Interviewer: What surface of the target does this nanobody cover?

Designer: A largely helical patch on the B12-binding domain of corrinoid protein DSY3155 from Desulfitobacterium hafniense, where lysines and glutamates lie beside a tryptophan and other hydrophobic residues.

Interviewer: The target sequence is: KGKIVLGTVEGDIHDIGKNITGAMFTAAGYKVIDLGTDIKAEGFVAKAQEVGADIIGASALLTTTMIKQKELIEYLKEKNLRDSYKVLVGGGPTSQVWADEIGADGWAETADDAVELANKILGK

The starting nanobody is: QLQLVESGGGLVQAGGSMRLSCAASRNIDDDSVGWHRQAPGKQRELVAKILLDSTYYADSVKGRFTISRDNTKNTVYLQMNSLKVEDTAVYYCAAFVFTEVEYYWGQGTQVTVSS

Predicted starting complex, target first:
Amino acid sequence: KGKIVLGTVEGDIHDIGKNITGAMFTAAGYKVIDLGTDIKAEGFVAKAQEVGADIIGASALLTTTMIKQKELIEYLKEKNLRDSYKVLVGGGPTSQVWADEIGADGWAETADDAVELANKILGK
Amino acid sequence: QLQLVESGGGLVQAGGSMRLSCAASRNIDDDSVGWHRQAPGKQRELVAKILLDSTYYADSVKGRFTISRDNTKNTVYLQMNSLKVEDTAVYYCAAFVFTEVEYYWGQGTQVTVSS
Repeated sequence: KGKIVLGTVEGDIHDIGKNITGAMFTAAGYKVIDLGTDIKAEGFVAKAQEVGADIIGASALLTTTMIKQKELIEYLKEKNLRDSYKVLVGGGPTSQVWADEIGADGWAETADDAVELANKILGK
Repeated sequence: QLQLVESGGGLVQAGGSMRLSCAASRNIDDDSVGWHRQAPGKQRELVAKILLDSTYYADSVKGRFTISRDNTKNTVYLQMNSLKVEDTAVYYCAAFVFTEVEYYWGQGTQVTVSS
């Protein structure tokens, strides 16, 4: 159904919501490559390239780590890879406004929202 | 903390051109900066936005408006060409400062397009 690289951004160790989201993606038929927590932008992108991911999912649970989601998108642009991956963002302090402002492809408030969004974005 | 001052508005005939400027009180190179407008009796709407090299335009202004910036002057511009009466509005500059997760707004500048 698609491949998703999922992780919590650099400096952030929160994984409960990410793990629930990963389980929901798996149940929906996606192949989930879970990087864990404290993942640098380079780590998200390297794994996405290695496995041929369709989606990169980045979680941030602190207002101080949300900026790492922006840095991930900037890194993709810098490497001319922005159009190669759909980027979904989530985590407690994030919002649709935040996602729009950083240039993400979508924002998910809940694990269910993330699955619906991925299905929509990938035409499933 | 961040102050934004718009200038360049005024009266213009339909088909004409106008450039708005938004001067920031400090560096905004890494922030999302945009122009919003509010016509009488309407809700404020995003018109154009710039973040680094990426731009966004509302469908109603694509091909007619161009957003740009000069980082040496902490200034963002909105070049408005082929103006229509329906472009009449108060135009607001807004910056979303990512490190604060907060919008800052200017006071607005009136643009009036006459037939």

How is each swap judged?

Designer: Structures and outcomes alike come from computer prediction, with nothing measured in a lab. Each mutant is compared with the baseline, the best design so far.

Interviewer: Binder V101, in CDR3, rests against target M66 and W98. Would binding suffer with V101I?

Designer: Yes, predicted binding suffers, and the model cannot place the nanobody reliably. The extra methyl group may fit poorly in this version of the binder.

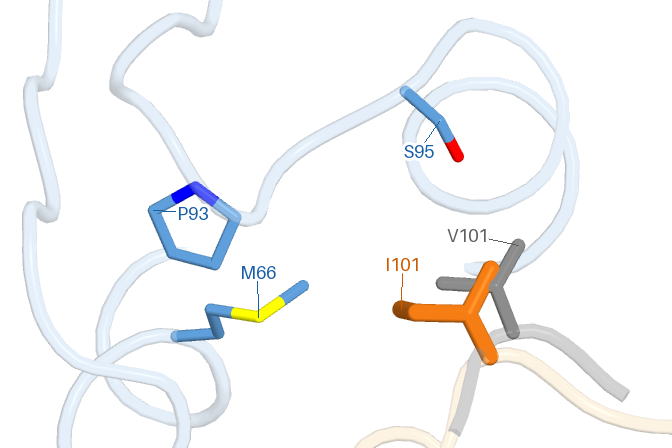
V101I near target M66, P93 and S95, with the old binder overlaid on the new pose, the old side chain gray, the new one orange and target residues blue. In every panel, a dashed line is a polar contact in that particular model; the text goes by what most predictions agree on, which may be fewer bonds.

Interviewer: Binder S32, in CDR1, hydrogen-bonds to target E101. Is binding gained or reduced with S32H?

Designer: Reduced, in the prediction, with no dependable binding position. A ring is probably too bulky where a small hydroxyl meets the glutamate.

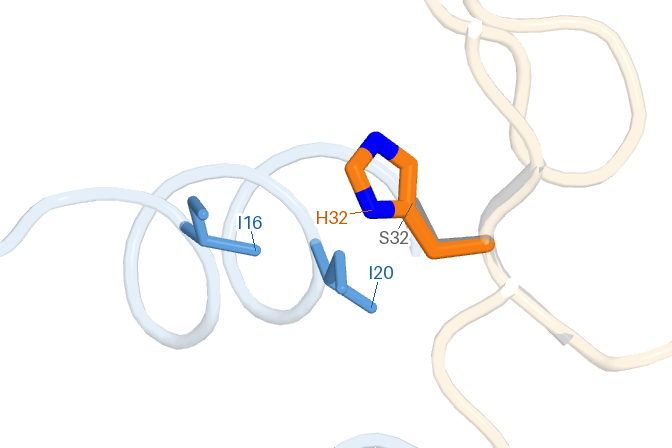
S32H, overlaid on the new pose, with target I16 and I20.

Interviewer: Binder D53, in CDR2, has no lasting contact with the target. Should D53S bind worse than the baseline?

Designer: Yes, it is expected to bind worse, and its placement becomes uncertain. The contacts don't explain why.

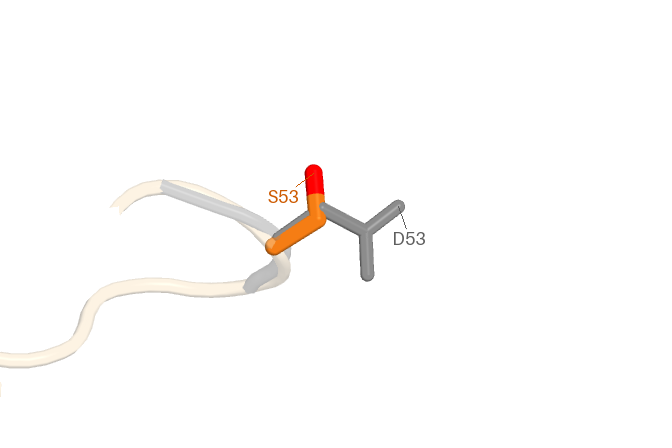
D53S, overlaid on the new pose, with no target residue near enough to draw.

Interviewer: Binder D30, in CDR1, only grazes target K70. What is the predicted effect of D30R?

Designer: Decline. No convincing arrangement emerges. Turning a negative charge positive beside a lysine could cause repulsion. The starting design remains the baseline.

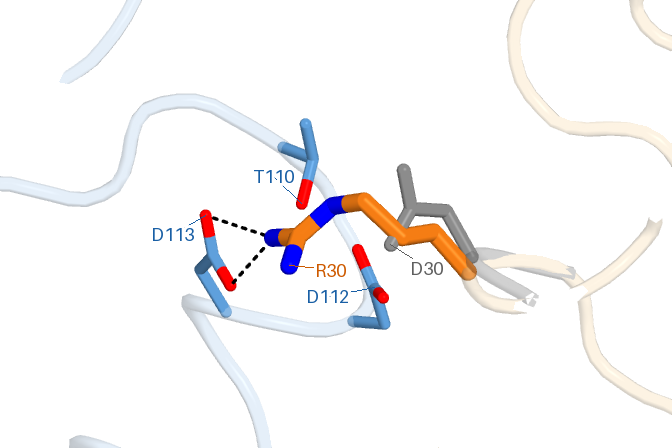
D30R, overlaid on the new pose, with target T110, D112 and D113.

Interviewer: Binder L52, in CDR2, lies against target E74. Will L52Y let the binder engage more strongly?

Designer: Yes, far more strongly, by prediction. The tyrosine still lies against target E74 and adds a hydrogen bond to target K70. A ring with a polar tip probably suits these long, charged side chains better than leucine does. L52Y joins the baseline.

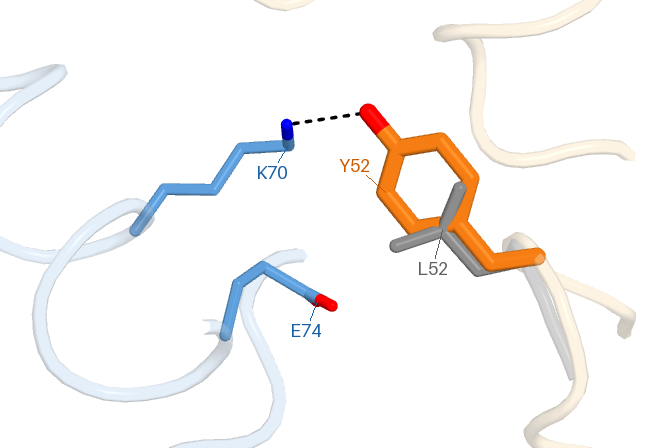
L52Y with target K70 and E74.

Interviewer: Binder I28, in CDR1, makes no consistent target contact. Would I28L hurt binding?

Designer: No, predicted binding holds about steady. The leucine also stays out of the interface. Binder L51 now leans on target K70, without evident benefit, and the swap is not kept.

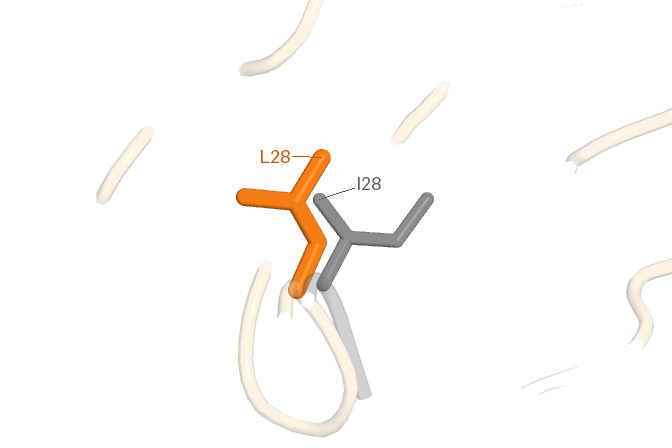
I28L, with no target residue near enough to draw.

Interviewer: Binder Y52 touches target K70 and E74, while binder T99, in CDR3, has no regular partner. Is binding gained or reduced with Y52L+T99D?

Designer: Greatly reduced, the model predicts, and it finds no trustworthy placement. Undoing the helpful tyrosine is a likely cause. The new negative charge may also hurt near the target's glutamates, but its share is unclear.

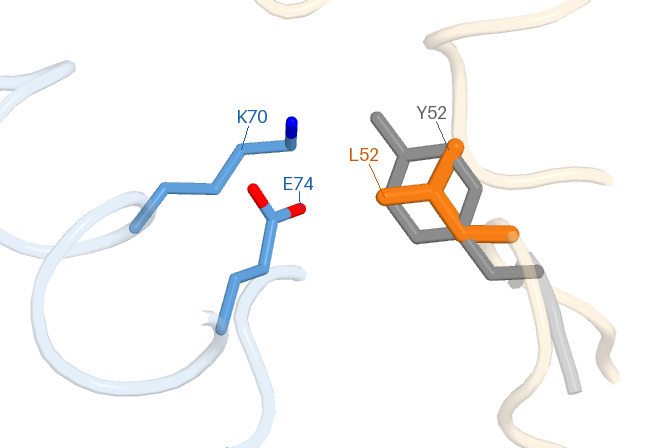
Y52L with target K70 and E74.

Interviewer: Binder F98, in CDR3, nestles among target K70, W98, E101 and I102. Should F98Y bind worse than the baseline?

Designer: Yes, far worse in the prediction, with no well-defined complex. The site may be too snug for an added hydroxyl, or may bury it without a hydrogen-bond partner.

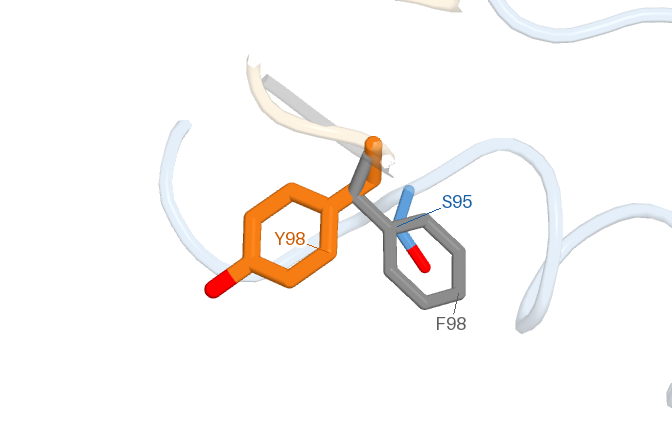
F98Y, overlaid on the new pose, with target S95.

Interviewer: Back to binder S32 and its hydrogen bond to target E101. How would you sum up S32Q?

Designer: A steep predicted decline. The nanobody's position becomes doubtful. Glutamine and histidine can both form hydrogen bonds, so their shared problem here is probably size.

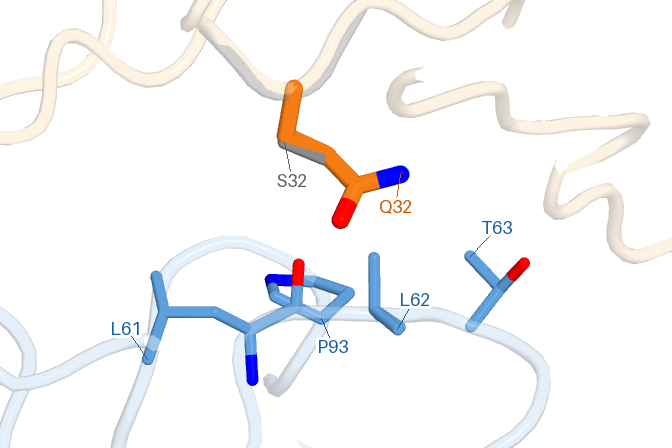
S32Q, overlaid on the new pose, with target L61, L62, T63 and P93.

Interviewer: Binder Y103, in CDR3, lies against target V97 and E101 and hydrogen-bonds to the latter, while binder F98 sits by target W98 and its neighbors. Will F98Y+Y103N strengthen engagement?

Designer: No, modelled binding is far weaker, without a credible docking position. F98Y alone already does great harm, so the effect of Y103N can't be separated, although asparagine offers much less packing surface.

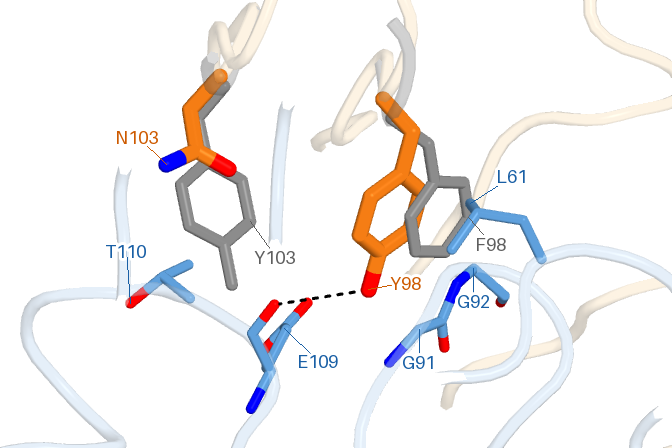
F98Y+Y103N, overlaid on the new pose, with target L61, G91, G92, E109 and T110.

Interviewer: Binder S54, in CDR2, hydrogen-bonds to target K77. Would binding suffer with S54T?

Designer: No, it is actually predicted to improve. Threonine makes the same hydrogen bond, so the contacts alone don't explain the gain. Its branched side chain may hold the hydroxyl more steadily. The baseline is now L52Y+S54T.

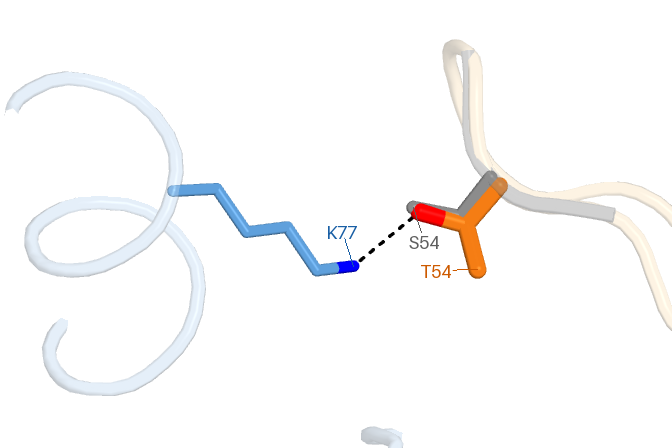
S54T with target K77.

Interviewer: In this baseline, binder D53 still has no stable contact, and binder V101 touches target W98. Is binding gained or reduced with D53G+V101I?

Designer: Slightly gained, as computed. The glycine makes no lasting contact, while the isoleucine reaches target T63 and M66 as well as W98. The larger side chain may fill that surface better, and glycine may let CDR2 relax. Neither can take the credit alone. V101I hurts the starting design in the predictions, so its effect may depend on the other swaps. Both are carried forward.

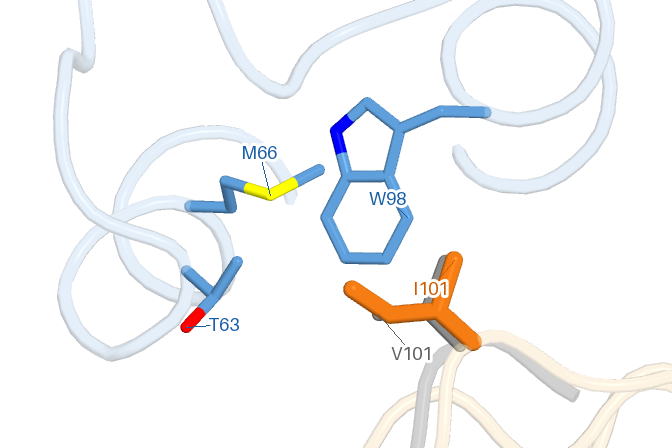
V101I with target T63, M66 and W98.

Interviewer: Binder Y103 still covers target V97 and E101, with a hydrogen bond to that glutamate. Should Y103W bind worse than the baseline?

Designer: Yes, it is predicted to be worse. Tryptophan touches both residues but loses the hydrogen bond, which suggests that the tyrosine's hydroxyl matters and a larger ring can't compensate.

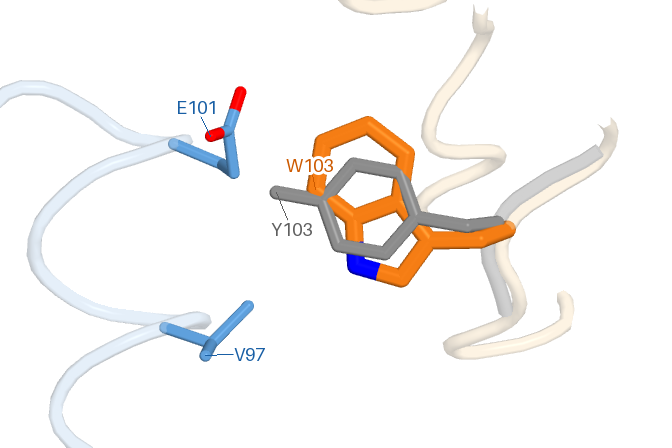
Y103W with target V97 and E101.

Interviewer: Binder F98 remains among target K70, W98, E101 and I102. Briefly, what does F98R do to binding?

Designer: A large decline is predicted, and the model can't settle on a placement. Arginine might seem a partner for target E101, but it removes the aromatic ring and brings charge near target K70 and the hydrophobic W98 and I102. Together with F98Y, this suggests the site prefers a nonpolar ring.

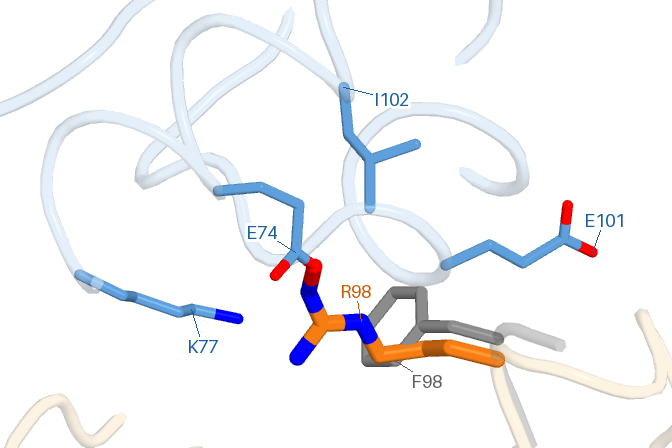
F98R, overlaid on the new pose, with target E74, K77, E101 and I102.

Interviewer: Binder Y52 rests on target K70 and E74 and hydrogen-bonds to the lysine. Will Y52F engage the target more strongly?

Designer: No, far less strongly, according to the model. The ring still touches both residues, but the hydrogen bond is gone. Binder T54 also loses its bond to target K77, and binder I101 its contact with target T63. Only a hydroxyl is removed, so that group probably helps position the wider interface.

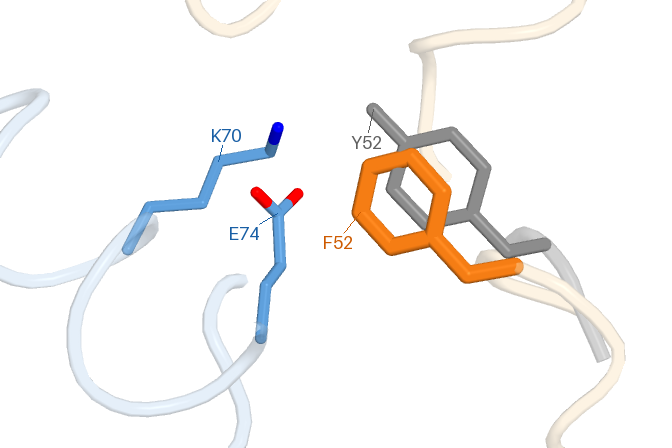
Y52F with target K70 and E74.

Interviewer: Which design comes out best overall?

Designer: L52Y+D53G+S54T+V101I. It is predicted to bind far better than the start, though confidence in its modelled interface is moderate.

Its sequence is: QLQLVESGGGLVQAGGSMRLSCAASRNIDDDSVGWHRQAPGKQRELVAKILYGTTYYADSVKGRFTISRDNTKNTVYLQMNSLKVEDTAVYYCAAFVFTEIEYYWGQGTQVTVSS

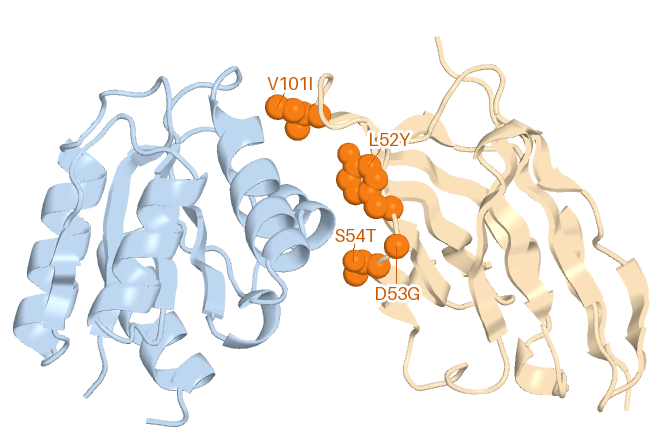
The whole final complex, with the target pale blue, the binder pale orange and side chains that differ from the start as orange spheres.

Interviewer: What does this target want from a binder?

Designer: The predictions favor hydrophobic packing from CDR3, supported by well-placed polar groups. Binder F96, F98 and I101 gather around target W98, with phenylalanine preferred at binder position 98. Target E101 takes hydrogen bonds from the binder's small S32 and aromatic Y103, plus a salt bridge from binder K49, which also bonds to the backbone of target D100.

In CDR2, they favor hydroxyls facing the target's lysines: above all tyrosine at binder position 52 for target K70, then threonine at 54 for target K77. Binder G53 and I101 are favored only slightly, and only as a pair.

On the binder, they argue against bulkier residues at 32, a hydroxyl or positive charge at 98, arginine at 30, and rings lacking the hydroxyl at 52 or 103. The same hydroxyl that is favored at 52 is disfavored at 98, so choose between tyrosine and phenylalanine by what surrounds the tip of the ring.